The target is LST7, a protein from the yeast Saccharomyces cerevisiae. The site considered here spans a strand, a helix and neighbouring loops, mixing charged and hydrophobic side chains.

Target sequence: MSSTVISLAHFCDKHGPRIISVTQSAEKGTLGEELLVPDYPTESYCESCLLQFPEESTRSMRCFIEDVPFITTQYSSIRYQLLNSIIKRAFSEETMIYDNMPFIFFDDLRGLNLVIGFKLYDENARGNERRYCFILTVDSRSHDDSMKMLSEHWNFIIGGFDKMIAYIKNIHKSEFLGKNKTVENNLETLNNNAFIGSYLRANKSKFGRNLVSLTDDKFLFVRIHKWNSFLLHTVMNENKLP

Starting antibody Fv: VH: QITLKESGPTLVKPTQTLTLTCTFSGFSLSTSGVYVSWIRQPPGKALEWLASIYWDDSKYNNPSLKSRLTVTKDTSKNQVVLTMTNMDPVDTATYYCARLEDYTYFDSWGQGTLVTVSS VL: DIQMTQSPSSLSTSVGDRVTITCRASQGISSYLAWYQQKPGKAPKLLIYEASSLESGVASRFSGSGSGTDFTFTISSLQPEDVATYFCQQFYSYPRTFGQGTKLEIK

Every complex here is a model, and every binding outcome a prediction rather than a measurement. Residues are numbered sequentially along each chain, not by an antibody scheme. Each mutant is compared with the parent sequence, the best design so far. The starting antibody has no reliably modelled position on LST7.

## Mutant 1

Problem: Is heavy-chain Y35R + D56S predicted to bind less or more avidly than the parent sequence?

Solution: Equally poorly. Adding a positive charge to CDR-H1 and removing a negative one from CDR-H2 leaves the antibody's placement unresolved. Neither replacement is kept.

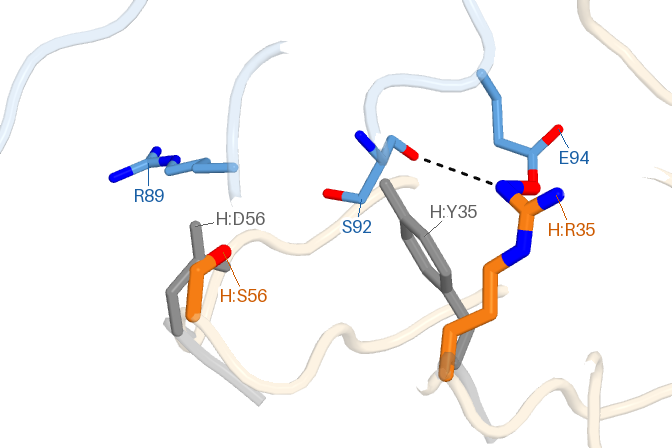
Heavy-chain Y35R + D56S with target Arg89, Ser92 and Glu94, the old binder overlaid on the new pose (old side chains gray, new orange, target blue). Only one of the repeated predictions is pictured each time, with dashes for its possible hydrogen bonds; only those that persist from model to model count as bonds in the text.

## Mutant 2

Problem: Should heavy-chain D102N be considered a predicted gain-of-binding mutant?

Solution: No, modelled binding stays just as poor. Neutralizing this CDR-H3 carboxylate yields no convincing complex, so Asp102 stays.

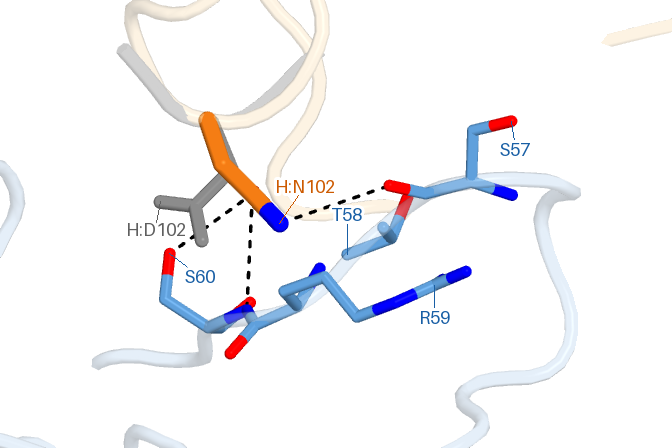
Heavy-chain D102N, overlaid on the new pose, with target Ser57, Thr58, Arg59 and Ser60.

## Mutant 3

Problem: Heavy-chain Y35S is predicted to impair recognition. True?

Solution: Not true; predicted recognition improves greatly. The antibody now settles onto LST7, yet Ser35 in CDR-H1 makes no consistent target contact. Perhaps a small side chain relieves crowding among the binding loops, which tyrosine and the earlier arginine cannot. This mutant becomes the parent sequence.

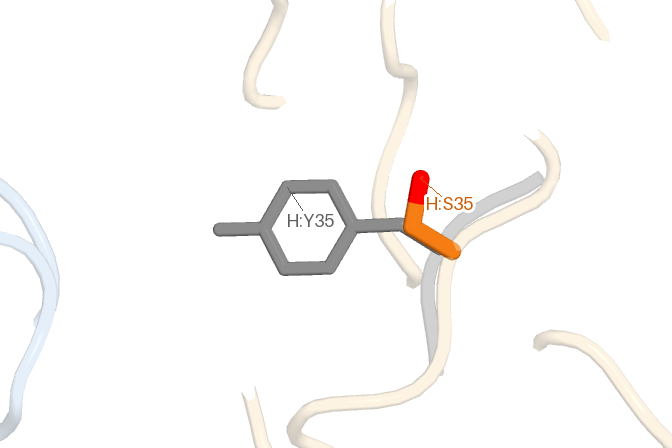
Heavy-chain Y35S, overlaid on the new pose, with no target residue close enough to draw.

## Mutant 4

Problem: Does heavy-chain T31Y + N61Y weaken or strengthen the modelled association?

Solution: It weakens it greatly, and the defined binding mode disappears. Heavy-chain Thr31 grazes target Arg62, Cys63 and Phe64, while heavy-chain Asn61 has no regular partner. A bulky ring at position 31 may not fit against that strand, although this pair cannot separate the effects. The mutant is dropped.

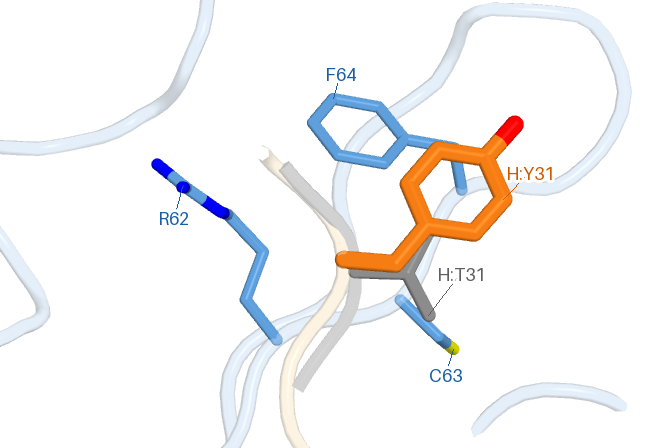
Heavy-chain T31Y with target Arg62, Cys63 and Phe64.

## Mutant 5

Problem: What does heavy-chain Y54R + W55D do to predicted affinity?

Solution: It lowers it sharply, leaving no dependable complex. In the parent's CDR-H2, Tyr54 brushes target Glu55, and Trp55 rests against target Leu36 and Arg62. Exchanging both rings for charges plausibly destroys this packing. Both aromatics stay.

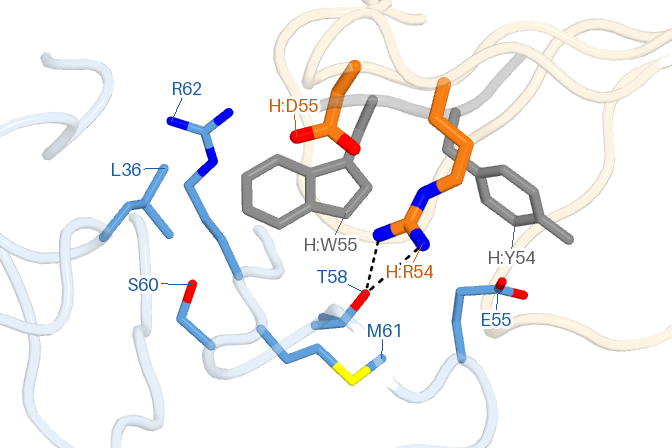
Heavy-chain Y54R + W55D with target residues including Leu36, Glu55 and Arg62.

## Mutant 6

Problem: Is heavy-chain S30L + N61Y expected to bind less or more avidly than the parent sequence?

Solution: More avidly. Like serine, heavy-chain Leu30 hydrogen-bonds through its backbone to target Arg62 and lies against target Phe64, but its larger nonpolar surface may suit that ring better. Heavy-chain position 61 has no lasting target contact before or after. Both replacements are carried forward.

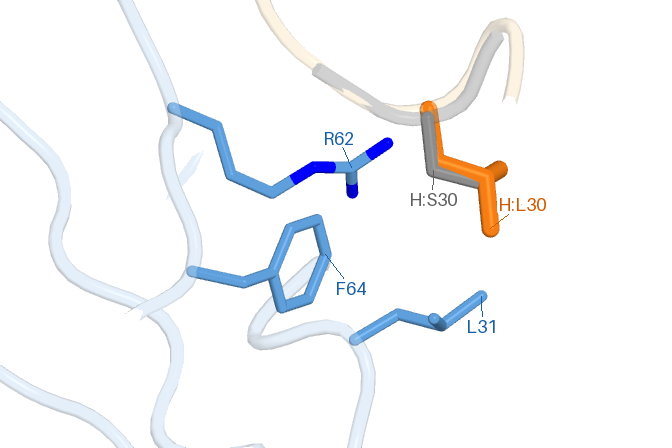
Heavy-chain S30L with target Leu31, Arg62 and Phe64.

## Mutant 7

Problem: Should the heavy-chain reversion Y61N count as a predicted gain of binding?

Solution: No, it is about neutral. Neither residue engages LST7 consistently. Elsewhere, heavy-chain Tyr103 gains packing with target Phe219, while light-chain Glu50 loses its salt bridge to target Arg223. The result points to Leu30 as the source of the previous gain. The parent sequence keeps Tyr61.

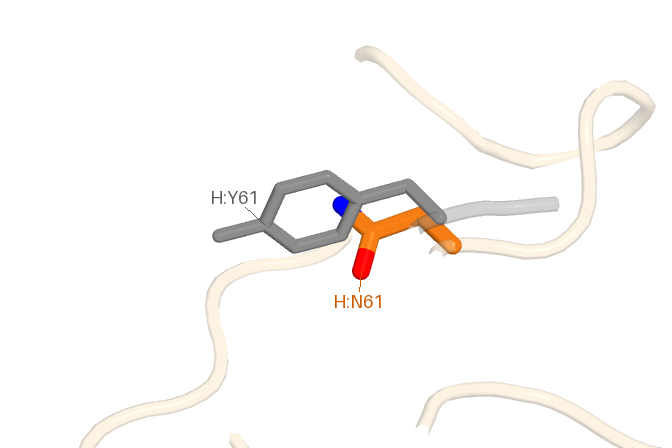
Heavy-chain Y61N, with no target residue close enough to draw.

## Mutant 8

Problem: Heavy-chain D57R + S108Y would impair modelled recognition. True?

Solution: True, and severely. Neither position holds a target contact before or after. Heavy-chain Glu101 gains a salt bridge to target Lys226, and light-chain Tyr94 loses packing with target Glu55, but these shifts do not readily explain so large a loss. The mutant is discarded.

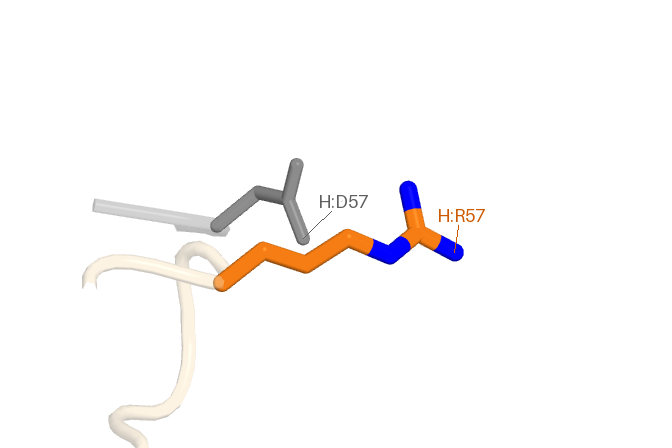
Heavy-chain D57R, with no target residue close enough to draw.

## Mutant 9

Problem: Does heavy-chain L30S + K59T weaken or strengthen the predicted association?

Solution: It probably weakens it. Heavy-chain Ser30 keeps the contacts with target Arg62 and Phe64, and neither residue at heavy-chain position 59 engages LST7 steadily. Other contacts shift, including lost packing between light-chain Tyr94 and target Glu55. Serine may cover Phe64 less well, though K59T could contribute. The parent sequence stands.

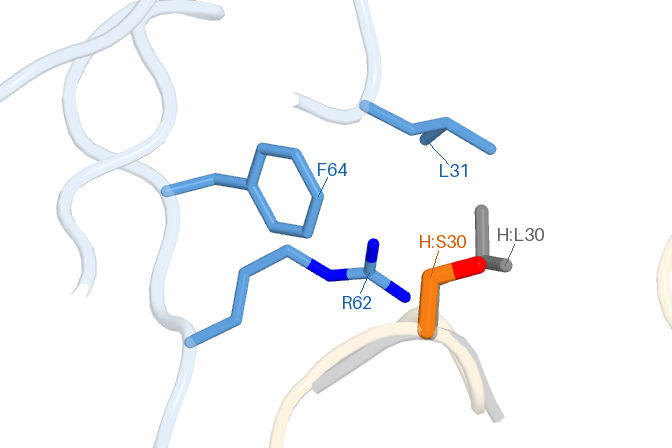
Heavy-chain L30S with target Leu31, Arg62 and Phe64.

## Mutant 10

Problem: What does heavy-chain L30R + S58K do to computed affinity?

Solution: It raises it. Heavy-chain Arg30 preserves the contacts with target Arg62 and Phe64, and its long side chain also reaches target Leu31. Where heavy-chain Ser58 only skims target Ser57, lysine lies against target Glu55 and forms a salt bridge. Heavy-chain Tyr103 also gains packing with target Met61, while light-chain Tyr94 leaves target Glu55. Either replacement may drive the gain, and both enter the parent sequence.

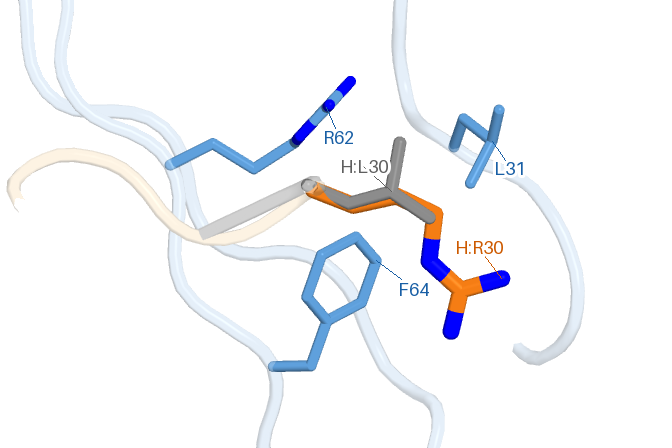
Heavy-chain L30R with target Leu31, Arg62 and Phe64.

## Mutant 11

Problem: Is heavy-chain Y60R + light-chain E55Q predicted to bind less or more avidly than the parent sequence?

Solution: Less avidly. Heavy-chain Tyr60 offers target Glu55 both packing and a hydrogen bond, whereas arginine offers a salt bridge that may not compensate. Heavy-chain Tyr103 also loses its packing with target Met61. Light-chain position 55 has no persistent target contact in either form. Neither replacement is kept.

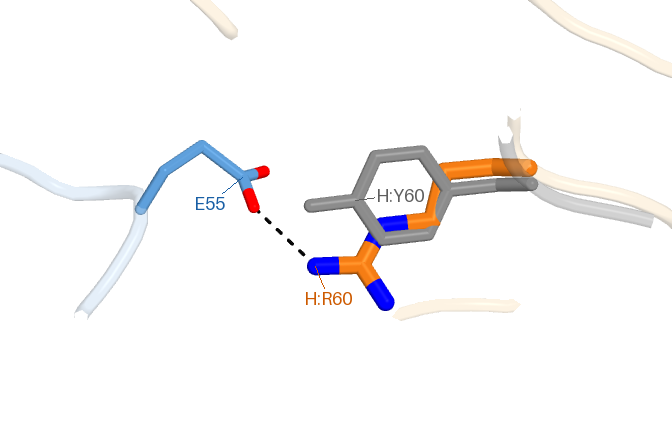
Heavy-chain Y60R with target Glu55.

## Mutant 12

Problem: Should heavy-chain S32M + light-chain E50G be considered a predicted gain-of-binding mutant?

Solution: No, modelled binding falls steeply and placement becomes uncertain. Heavy-chain Ser32 nestles against target Met61 and Arg62, hydrogen-bonding to the Arg62 backbone through both its own backbone and its hydroxyl. Methionine is bulkier and lacks that hydroxyl, while glycine removes the carboxylate pairing light-chain Glu50 with target Arg223. Either change could be responsible, and both are rejected.

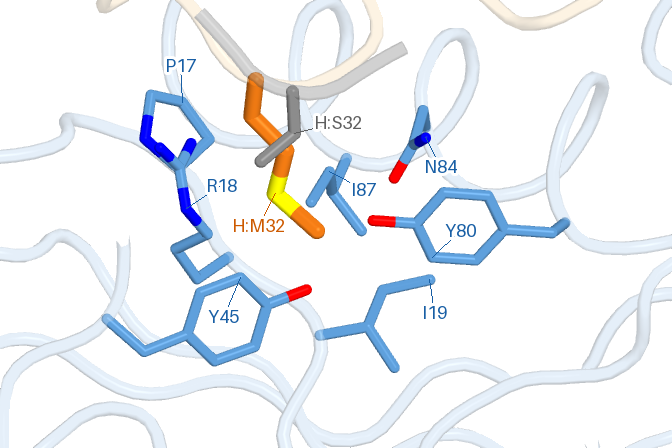
Heavy-chain S32M, overlaid on the new pose, with target residues including Arg18, Tyr45 and Tyr80.

## Mutant 13

Problem: Heavy-chain D57R + Y61N + light-chain S30N would impair predicted recognition. True?

Solution: True. Light-chain Asn30 hydrogen-bonds to target Asp216, which serine only grazes, but heavy-chain Lys58 loses its packing with target Glu55, and heavy-chain Asp56 approaches the like-charged target Glu56. Neither replaced heavy-chain position contacts LST7 consistently. Since Y61N alone is about neutral and D57R appears in both this mutant and mutant 8, Arg57 may be disturbing CDR-H2 indirectly. The parent sequence is unchanged.

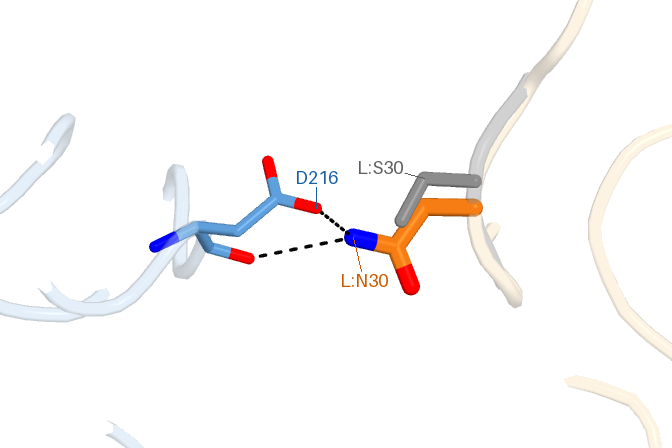
Light-chain S30N with target Asp216.

## Mutant 14

Problem: Does heavy-chain Y60R alone weaken or strengthen the modelled association?

Solution: It weakens it. A salt bridge again replaces tyrosine's packing and hydrogen bond with target Glu55. Heavy-chain Lys58 shifts its packing from target Glu55 to Ser57, and heavy-chain Trp55 parts from target Leu36. The ring seems to help organize this patch in a way that charge cannot, so Tyr60 stays.

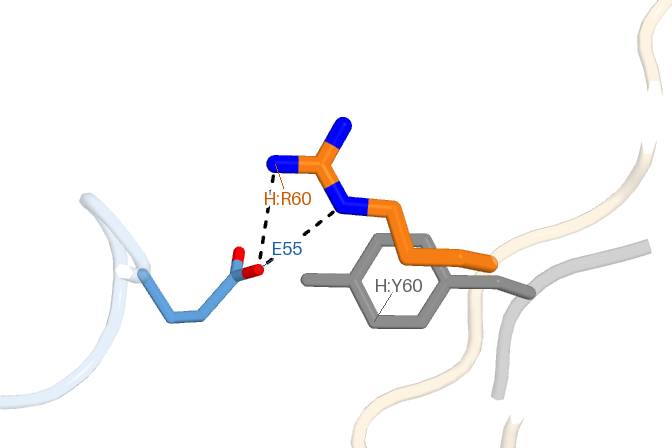
Heavy-chain Y60R with target Glu55.

## Mutant 15

Problem: What does heavy-chain D56E do to predicted affinity?

Solution: It leaves it about unchanged. Aspartate has no regular target partner, and the longer glutamate just reaches target Thr58 and Ser60. Heavy-chain Lys58 gains hydrogen bonds to target Ser57 and Thr58, but some packing with target Glu55, Cys63 and Lys226 is lost, so the changes may cancel. The replacement is not adopted.

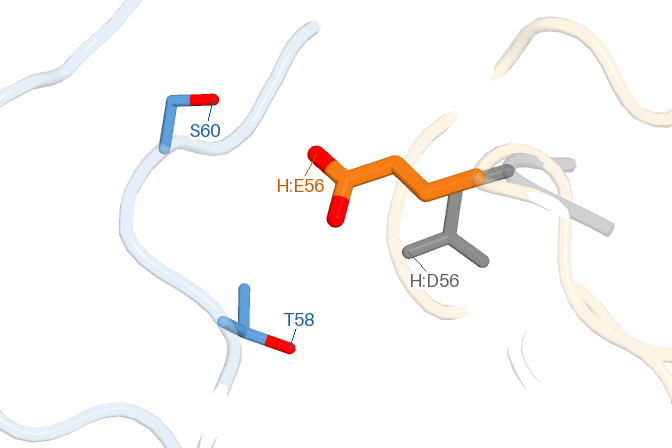
Heavy-chain D56E with target Thr58 and Ser60.

## What LST7 wants from a binder

The best design is mutant 10, which carries heavy-chain S30R + Y35S + S58K + N61Y. Its interface is confidently modelled, and its predicted binding far exceeds the starting antibody's.

Final sequence: VH: QITLKESGPTLVKPTQTLTLTCTFSGFSLRTSGVSVSWIRQPPGKALEWLASIYWDDKKYYNPSLKSRLTVTKDTSKNQVVLTMTNMDPVDTATYYCARLEDYTYFDSWGQGTLVTVSS VL: DIQMTQSPSSLSTSVGDRVTITCRASQGISSYLAWYQQKPGKAPKLLIYEASSLESGVASRFSGSGSGTDFTFTISSLQPEDVATYFCQQFYSYPRTFGQGTKLEIK

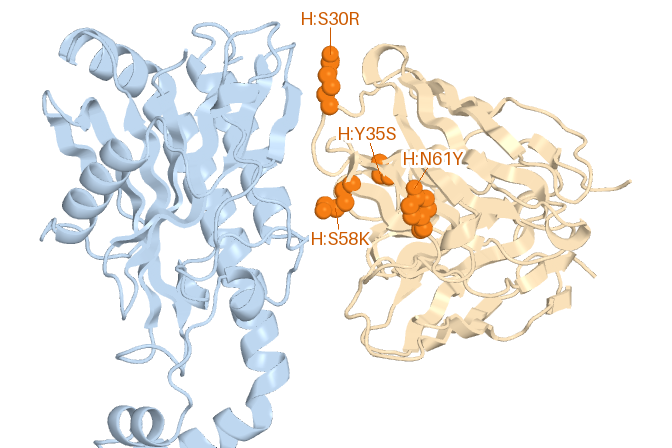
The final complex, with LST7 pale blue, the antibody pale orange and side chains that differ from the start as orange spheres.

Along the target strand, the predictions favor a long side chain at heavy-chain position 30 against target Phe64, followed by small Thr31 and Ser32, with heavy-chain Trp55 covering target Leu36 and Arg62. They also favor a small serine at heavy-chain position 35, apparently for indirect reasons. Target Glu55 is best met by positive heavy-chain Lys58 together with aromatic heavy-chain Tyr60.

Around the target helix, the favored model pairs acids with bases: heavy-chain Glu101 and Asp102 with target Lys226, and light-chain Glu50 with target Arg223. Heavy-chain Tyr103 spans target Pro54, Glu55, Met61 and Val222, while light-chain Tyr32 and Phe91 and heavy-chain Thr104 surround target Phe219. Most of these contacts are untested by replacement.

The predictions argue against arginine at heavy-chain position 60. More tentatively, because these replacements come in combination, they disfavor bulk at heavy-chain positions 31 and 32, charges in place of heavy-chain Tyr54 and Trp55, arginine at heavy-chain position 57, and removal of light-chain Glu50.